The target is an Enterobacteriaceae fimbrial protein, or one domain of it: MAREKSFIINLQDCGTDVSTVDVTFSGTPDGVQSEMLSIESGMDAASGLAIAILDDAKILIPLNQASKDYSLHSGKVPLTFYAQLRPVNSDVQSGKVNASATFVLHYD

The starting binder is an antibody Fv: VH: QVQLVQSGAEVKKPGASVKVSCKASGYNFLSYITQWVRQAPGQGLEWMGEIYPVIDETEYTENFKDRVTMTRDTSTSTVYMELSSLRSEDTAVYYCARTDIYEPPTYGYDVWGQGTLVTVSS VL: DIQMTQSPSSLSASVGDRVTITCGASENIGNDFNWYQQKPGKAPKLLIYGADYLEDGVPSRFSGSGSGTDFTLTISSLQPEDFATYYCQNTHNNHDTFGQGTKVEIK

Predicted starting complex, target first:
């Protein structure tokens, strides 16, 4: 994967009184760039990199903060996101890239 | 100050391989995607593929995936493109370029090498 | 792969003319679209990125518009240095594609 990788959160019919949803991605922030997701450290791990989580317009969704609102409708509502590796300092070392985040949906 | 400098022109016979170098200076080349684009005489631009040097990941167009290899040398800030099994229709100018991948990622090729003419003799 | 179709293939114009070049994508690419200028014997030069953003150092007579499948490059008042070949580019699907080019010639 040379560029950002897409992933989709698929929403199903949730009821008649909900019109929007936002997403909060939670995880360990990078020590330098706190809006981005930290990569697990280790002997073989990459360093100087973090993961930016982007919305469907490829705008950064800060870690641990709510995304923009998405409109809901009946049927399937696919929410598209992207993950991109970014340097966070000048001293970048290649290696294993492992990270994890959870997400929480907030319906309105 | 930001520049990409490519290796010199090459003359090859059909069936040979060519390896073109692209040396980056004035920026952290690990943090940018490097593109390869060729242009046959009098023709348009043809994308060949890309490499993201920090993670050593590549993507090649279908037409070239069986004949092209892109590599990097992190100690010299240099990217290489090797094209094998050359034919006369591979005669072209080969360009490397840097891609802007930051917010939002537009993938504009904002810095280009000077080009390398590869001539495959008929 | 996404096909990019430029129109016209060539045009002749005079200094001071307003020039419009169009590019159509075979599917919706949003704003994942750029314009380049290329003069003979030179590498292409980025003019417009993200469909309508002007690259630093590019004169303001150049502008881009469009999204989705239909894109336009406009030169509001053609100058002698603008005689060149122009290329559109798709960057949507990690397999970049260029239009076939539009040659702008002096009349």
């Amino acid at each position: 994967m040379a560029r950002e990788k897409s992933f989709i959160i698929n929403l199903q019919d949730c009821g008649t009184d909900v019109s929007t949803v936002d997403v909060t991605f939670s995880g360990t922030p990078d020590g330098v760039q706190s809006e981005m997701l930290s990569i697990e450290s280790g002997m073989d791990a990459a360093s100087g990199l973090a993961i930016a989580i982007l919305d469907d317009a490829k705008i950064l969704i800060p870690l641990n903060q709510a995304s923009k609102d998405y409109s809901l409708h009946s049927g399937k509502v696919p929410l598209t996101f992207y993950a991109q590796l970014r340097p966070v300092n000048s001293d970048v070392q290649s290696g294993k890239v492992n990270a994890s985040a959870t997400f929480v949906l907030h319906y309105d | 100050q930001v520049q990409l400098v490519q290796s010199g022109a090459e003359v090859k016979k059909p069936g040979a391989s060519v390896k073109v170098s692209c040396k980056a200076s004035g920026y952290n080349f690990l943090s940018y995607i490097t593109q390869w684009v060729r242009q046959a005489p009098g023709q348009g631009l043809e994308w060949m593929g890309e490499i993201y040097p920090v993670i050593d990941e590549t993507e090649y167009t279908e037409n070239f995936k069986d004949r092209v290899t892109m590599t990097r040398d992190t100690s010299t800030s240099t990217v290489y493109m090797e094209l094998s099994s050359l034919r006369s229709e591979d005669t072209a100018v080969y360009y490397c370029a840097r891609t802007d991948i930051y917010e939002p990622p537009t993938y504009g090729y904002d810095v280009w090498g000077q080009g390398t003419l590869v001539t495959v003799s008929s | 792969d996404i096909q990019m179709t430029q129109s016209p293939s060539s045009l002749s114009a005079s200094v001071g003319d307003r020039v419009t070049i169009t590019c159509g994508a075979s599917e919706n690419i949003g704003n994942d679209f750029n314009w380049y200028q290329q003069k003979p014997g030179k590498a292409p030069k980025l003019l417009i990125y993200g469909a309508d953003y002007l690259e630093d150092g590019v004169p303001s007579r150049f502008s881009g518009s469009g999204s989705g499948t239909d894109f336009t490059l406009t030169i509001s008042s053609l100058q002698p240095e603008d005689f060149a070949t122009y290329y559109c580019q798709n960057t949507h699907n990690n397999h970049d594609t260029f239009g076939q080019g539009t040659k702008v010639e002096i009349k």

Binder residues are marked heavy or light, and unmarked residues belong to the target. Numbering is sequential along each chain. Every structure and binding outcome here comes from computational prediction rather than measurement.

The site joins the target's N-terminus, the loop bearing K58, and the stretch from L85 to V92. At the start, R3 forms salt bridges with heavy E50 and light D96, R86 with heavy E103, and K58 with light D32. CDR-H2 adds nonpolar contact with A2, L49, L85 and V92.

## Light 30

The first variant changes G to Y at position 30 of the light chain, where the CDR-L1 glycine makes no consistent target contact. Predicted binding improves, and the mutation is kept. The tyrosine lies against D56 and A57 and hydrogen-bonds to D56, probably helping by reaching a loop that glycine cannot.

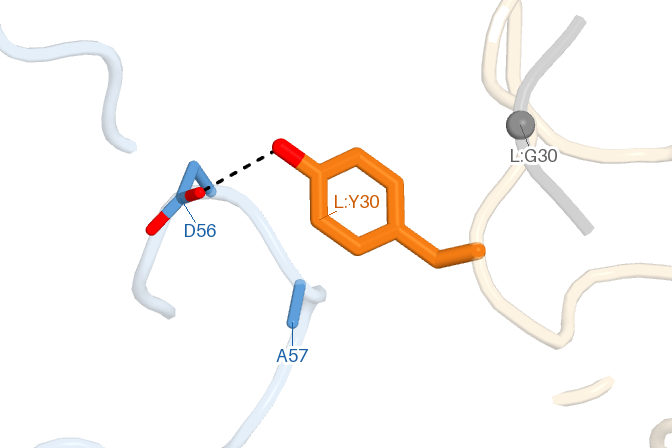
Light G to Y at position 30, with the old residue gray, the new one orange, and target D56 and A57 blue. The close-ups each come from a single predicted structure, whose polar contacts are dashed; a bond that most other predictions lack is treated as absent in the text.

## Heavy 50

Heavy E50 in CDR-H2 touches A2 and engages both the charge and the backbone of R3. For E to Q at position 50, the prediction is worse binding than the best design so far. Glutamine only grazes A2 and R3. Since it is nearly the size of glutamate, the missing charge is the likely cause.

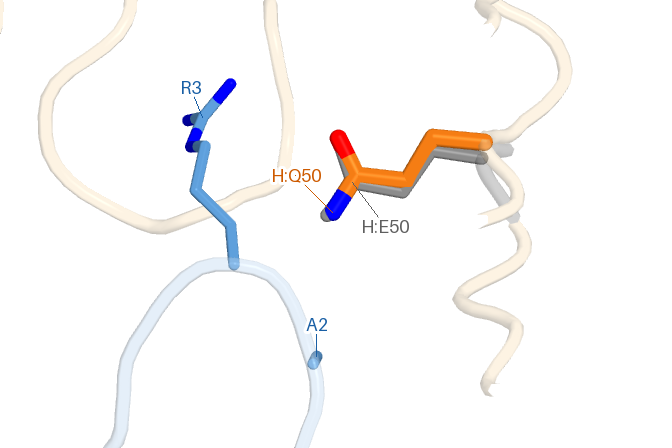
Heavy E to Q at position 50, with target A2 and R3.

## Light 94

Light N94 in CDR-L3 now only brushes M1. With N to S at position 94, the binder is predicted to be on par with the best design so far, which stays unchanged. Serine settles against M1, a contact that apparently adds little.

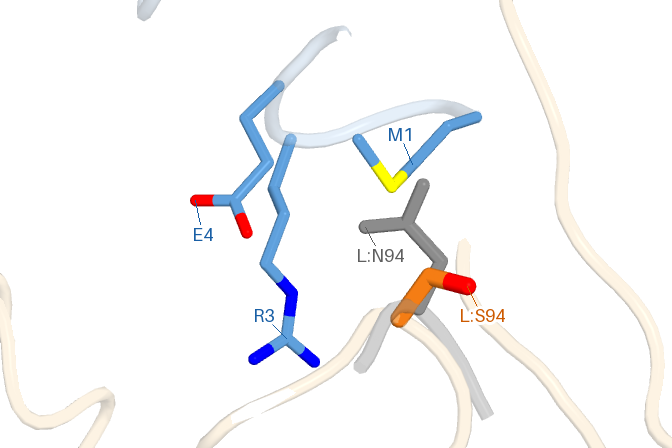
Light N to S at position 94, with target M1, R3 and E4.

## Heavy 52

The next variant, Y to V at position 52 of the heavy chain, replaces a CDR-H2 tyrosine that contacts A2 and L85 and hydrogen-bonds to the L85 backbone. Its modelled binding is weaker than that of the best design so far. Valine touches A2 and R3 but no longer reaches L85, a loss that new contacts at Q93 and G95 seem unable to offset.

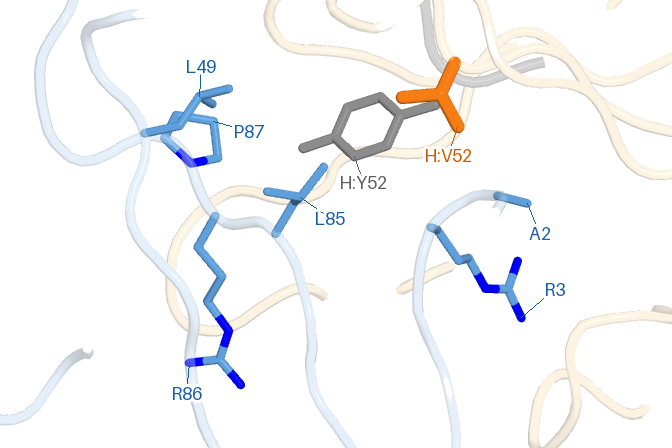
Heavy Y to V at position 52, with target A2, R3, L49 and L85 to P87.

## Heavy 31 and 103

Heavy S31 in CDR-H1 rests on P87, while heavy E103 in CDR-H3 pairs with R86. When S to D at position 31 is combined with E to V at position 103, predicted binding goes down. Aspartate still touches P87 and valine touches R86, but the salt bridge is gone. That loss is a plausible cause, although the aspartate may contribute.

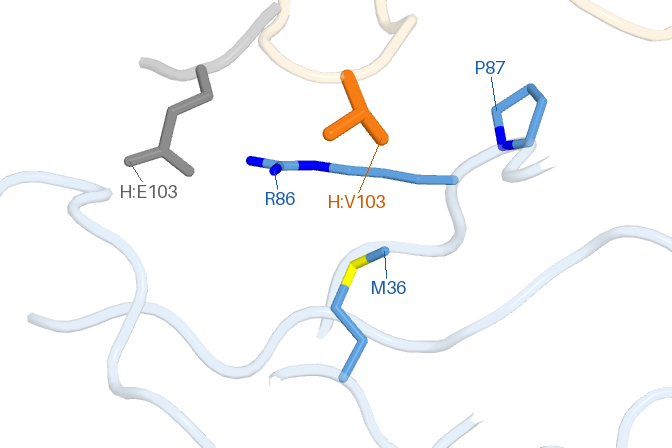
Heavy E to V at position 103, with target M36, R86 and P87 and the old binder overlaid on the new pose.

## Heavy 52 and 103

Two heavy mutations, Y to D at position 52 and E to R at position 103, replace the partners of L85 and R86. Computed binding deteriorates sharply. Aspartate retains only A2, and arginine finds no stable contact. Losing the L85 hydrogen bond and placing a positive charge near R86 could both hurt, and their effects cannot be separated.

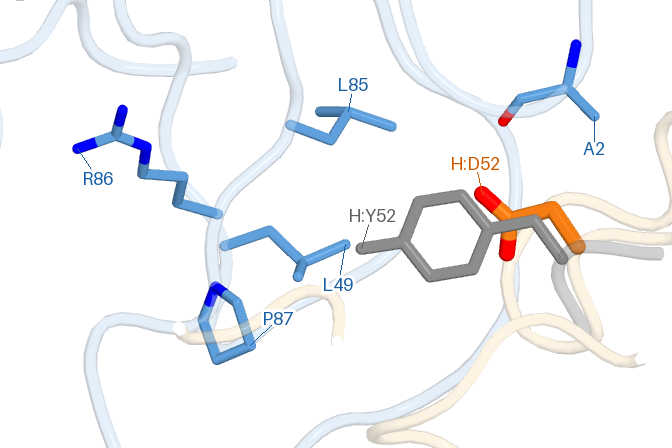
Heavy Y to D at position 52, with target A2, L49 and L85 to P87.

## Light 30 and 32

In CDR-L1, light Y30 holds D56 and A57, and light D32 pairs with K58. For Y to G at position 30 together with D to Y at position 32, the prediction is worse binding. Glycine loses hold of the loop, while the new tyrosine lies against K58 without a salt bridge. A ring at position 32 apparently cannot replace what the pair gives up.

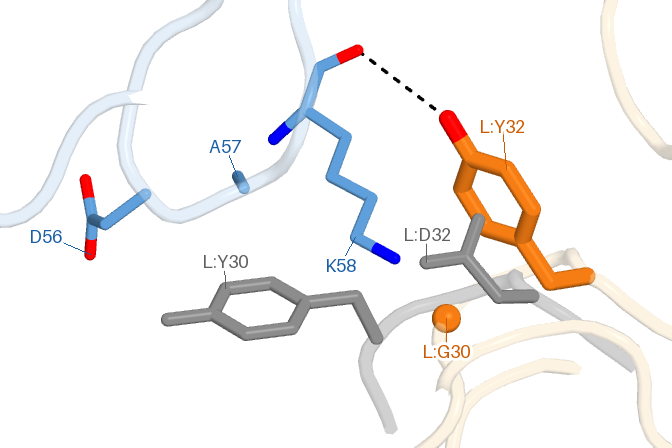
Light Y to G at position 30 and D to Y at position 32, with target D56, A57 and K58.

## Light 93

Light N93 in CDR-L3 makes only glancing contact with R3 and K58. With N to E at position 93, binding is predicted to be tighter than in the best design so far, and the mutation joins light Y30. Glutamate hydrogen-bonds to Y82, which may explain the gain, since a carboxylate is a good acceptor for a tyrosine hydroxyl. Elsewhere, heavy W47 meets M1 and heavy E50 bonds to the A2 backbone, while heavy E59 loses its bond to M1.

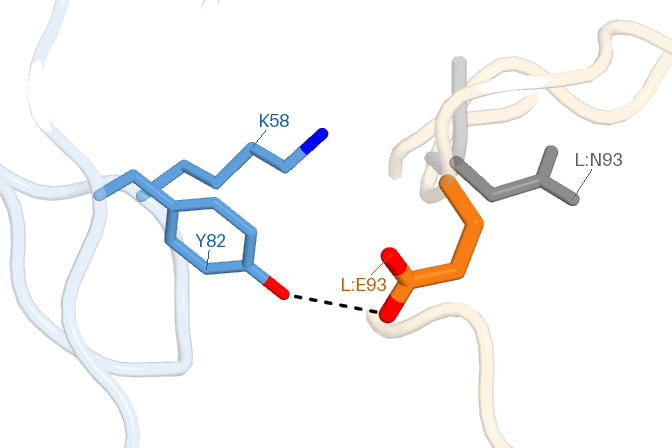
Light N to E at position 93, with target K58 and Y82.

## Heavy 33

This variant makes I to Y at position 33 of the heavy chain, where the CDR-H1 isoleucine lies against R3. Its modelled binding is far weaker than that of the best design so far. Tyrosine keeps that contact and hydrogen-bonds to the R3 backbone, but heavy E50 loses its bonds to the A2 and R3 backbone. The larger ring probably disturbs the seating of the target's N-terminus.

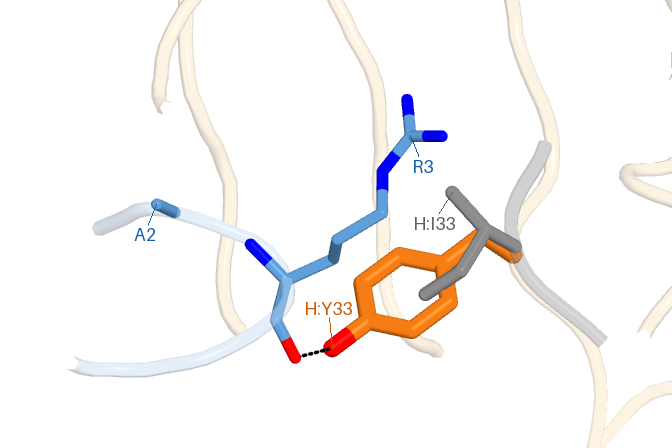
Heavy I to Y at position 33, with target A2 and R3.

## Heavy 107 and light 32

Heavy Y107 in CDR-H3 touches R3 and K58 and hydrogen-bonds to E4 and Q84, whereas light D32 now scarcely reaches K58. With heavy Y to L at position 107 and light D to T at position 32, predicted binding stays level, and neither is kept. Leucine retains only R3, and threonine remains at the fringe of K58. The tyrosine's hydrogen bonds may be dispensable, though the contacts do not explain why the losses cost so little.

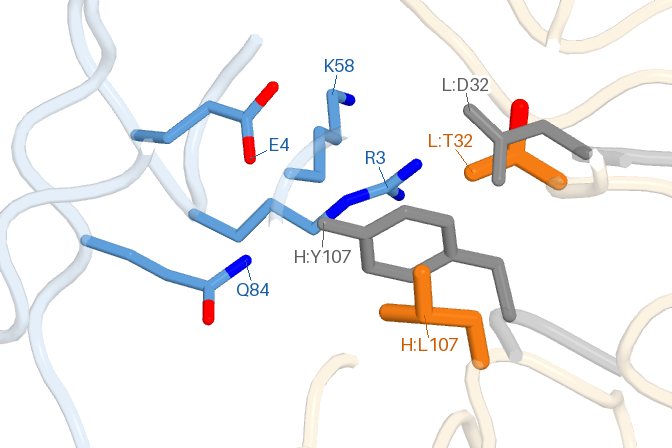
Heavy Y to L at position 107 and light D to T at position 32, with target R3, E4, K58 and Q84.

## Heavy 30 and 107

Heavy L30 in CDR-H1 just grazes V92, and heavy Y107 contacts R3, E4, K58 and Q84. After L to Y at position 30 and Y to W at position 107, computed binding deteriorates greatly. The new tyrosine covers V92 and S94 as heavy V54 loses V92. Tryptophan meets R3 and Q84 without hydrogen bonds as heavy I101 loses Q84. Either larger ring may be displacing a useful neighbour.

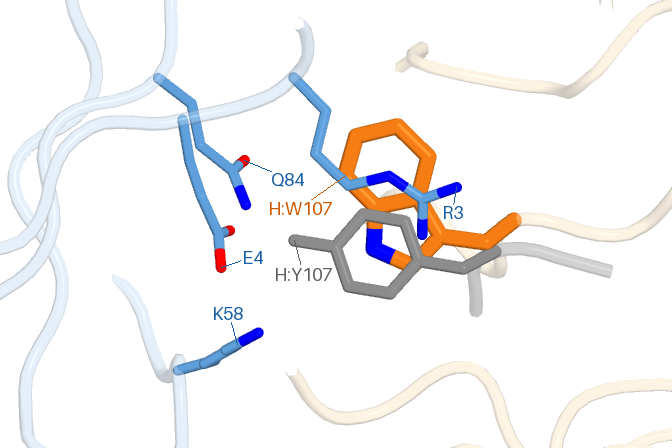
Heavy Y to W at position 107, with target R3, E4, K58 and Q84.

## Heavy 52 and light 30

Heavy Y52 hydrogen-bonds to the L85 backbone, and light Y30 to D56. For heavy Y to F at position 52 with light Y to N at position 30, the prediction is much worse binding. Phenylalanine still touches A2 and L85 but lacks the bonding hydroxyl, and asparagine hardly reaches D56. Heavy E50 also loses its hydrogen bonds to the target backbone. Both mutations plausibly contribute.

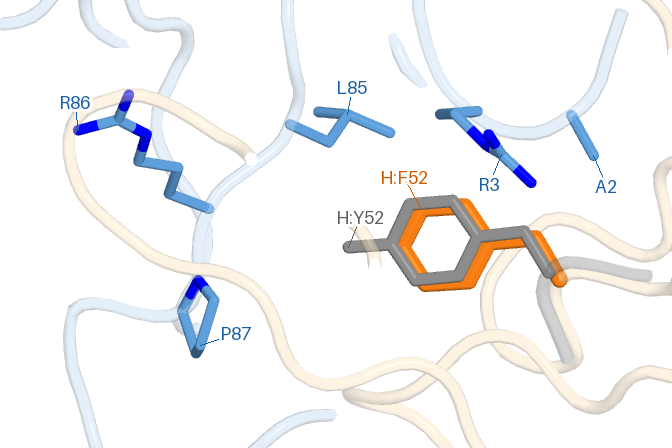
Heavy Y to F at position 52, with target A2, R3 and L85 to P87.

## Heavy 31

Heavy S31 sits against P87. With S to L at position 31, binding is predicted to be looser than in the best design so far. Leucine reaches both P87 and V92, but heavy V54 loses V92 and heavy W47 loses M1. The added bulk seems to trade away existing contacts.

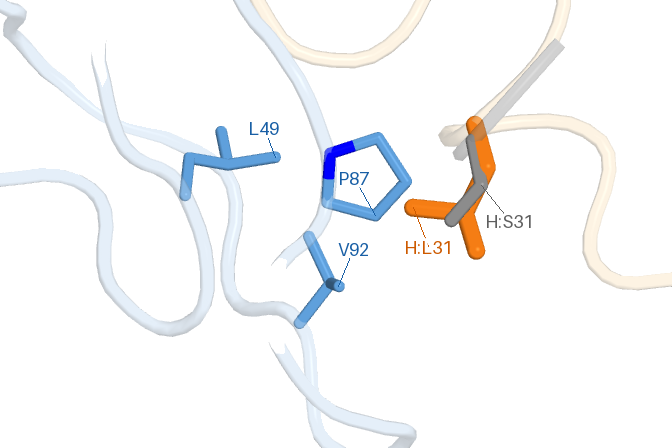
Heavy S to L at position 31, with target L49, P87 and V92.

## Heavy 30

The variant here is L to V at position 30 of the heavy chain, shortening a residue only marginally in contact with V92. Its modelled binding is weaker than that of the best design so far. Valine has no persistent target contact, but so small a change does not clearly explain the result.

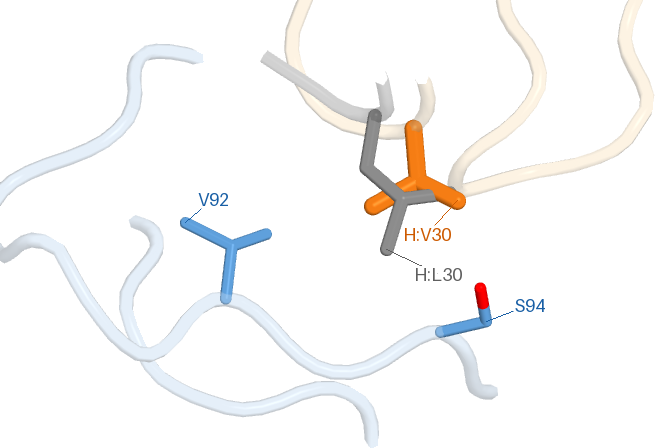
Heavy L to V at position 30, with target V92 and S94.

## Heavy 101 and light 92

Heavy I101 in CDR-H3 touches R3, Q84 and P87, and its backbone hydrogen-bonds to R86. Light H92 in CDR-L3 lies against K58 and bonds to it through its own backbone. With heavy I to L at position 101 and light H to F at position 92, predicted binding goes up, and both are carried forward.

Leucine retains only R3, while phenylalanine preserves both K58 interactions. Heavy N28 and heavy S31 gain contacts with V92, and heavy E103 with M36, although others lapse, including a salt bridge from heavy E57 to K5. Phenylalanine may better suit the lysine's aliphatic stem, or leucine may let the heavy loops resettle, but neither can be credited alone.

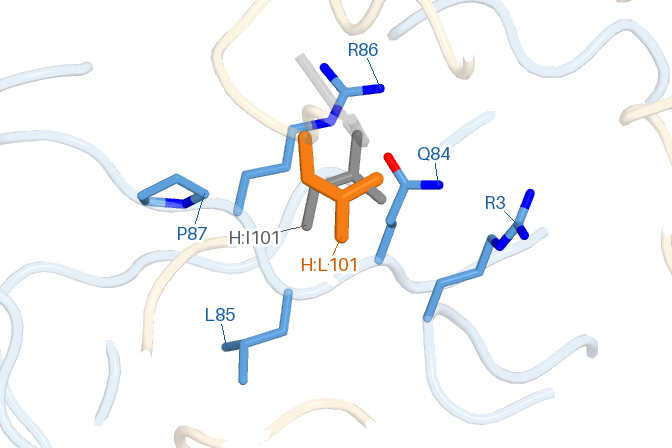
Heavy I to L at position 101, with target R3 and Q84 to P87.

## Heavy 55 and light 30

Heavy I55 in CDR-H2 rests on L85, and light Y30 touches A57 and hydrogen-bonds to D56. After heavy I to Y at position 55 and light Y to F at position 30, computed binding deteriorates severely. The complex cannot be modelled reliably, so its contacts are unknown. Crowding near L85 and loss of the hydroxyl facing D56 are only possible explanations.

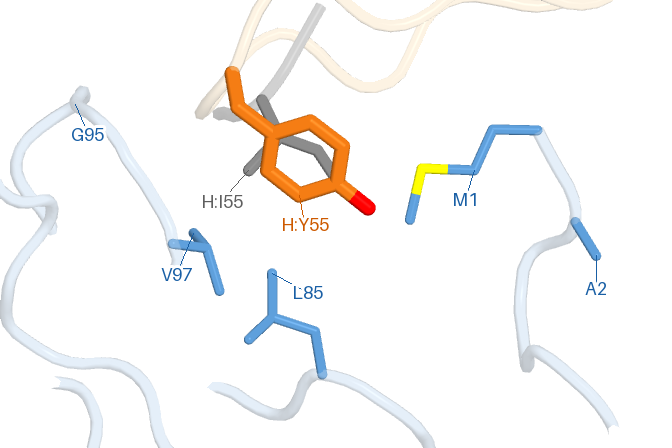
Heavy I to Y at position 55, with target M1, A2, L85, G95 and V97.

## Heavy 31 in a new background

In the best design so far, heavy S31 touches both P87 and V92. For S to L at position 31 in this setting, the prediction is again worse binding. Leucine gains no new partner, heavy N28 and heavy L30 lose their V92 contacts, and heavy E50 loses its bond to the R3 backbone. Despite some gains elsewhere, the larger residue again appears to unsettle its neighbours.

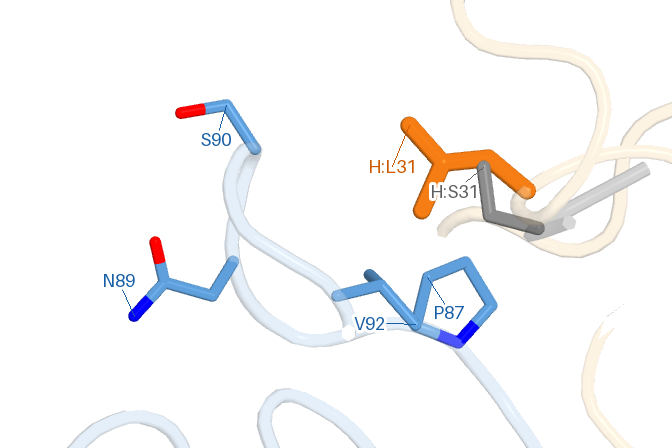
Heavy S to L at position 31, with target P87, N89, S90 and V92.

## The resulting design and the target's preferences

The best design overall is: VH: QVQLVQSGAEVKKPGASVKVSCKASGYNFLSYITQWVRQAPGQGLEWMGEIYPVIDETEYTENFKDRVTMTRDTSTSTVYMELSSLRSEDTAVYYCARTDLYEPPTYGYDVWGQGTLVTVSS VL: DIQMTQSPSSLSASVGDRVTITCGASENIYNDFNWYQQKPGKAPKLLIYGADYLEDGVPSRFSGSGSGTDFTLTISSLQPEDFATYYCQNTFENHDTFGQGTKVEIK

It carries light G to Y at position 30, H to F at position 92 and N to E at position 93, plus heavy I to L at position 101. Its interface is confidently modelled, and its predicted binding is far better than that of the starting design.

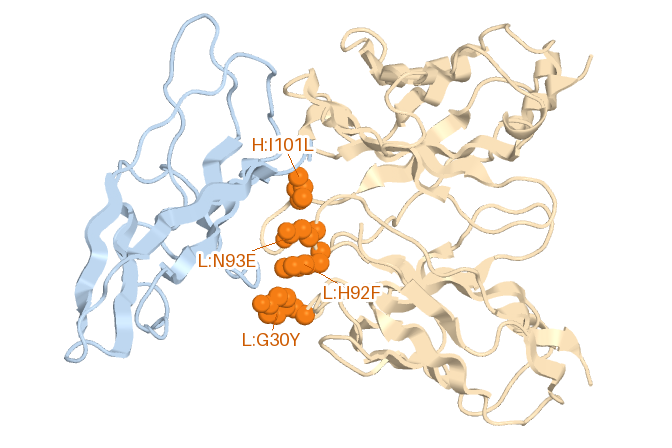
The whole final complex, with the target pale blue, the binder pale orange, and side chains that differ from the start as orange spheres.

The predictions favor acidic partners for the target's arginines: heavy E50 and light D96 for R3, and heavy E103 for R86. Of these, only heavy E50 is tested alone. They also favor side chains that reach polar groups around the site, namely tyrosine at heavy 52 for the L85 backbone, tyrosine at light 30 for D56, and glutamate at light 93 for Y82. Heavy L101 against R3 and light F92 against K58 are favored as a pair.

Around R3, P87 and V92, the predictions prefer the existing sizes: leucine at heavy 30, a small serine at heavy 31 and isoleucine at heavy 33, with aliphatic heavy V54 and heavy I55 covering L49 and L85. Light 94 tolerates serine, and heavy 107 tolerates leucine alongside threonine at light 32. The changes they disfavor are neutralizing heavy E50, replacing heavy Y52, and adding bulk at heavy 31 or 33. On the less direct evidence of paired mutations, they also argue against removing the acid at heavy 103 or placing larger rings at heavy 30, 55 or 107.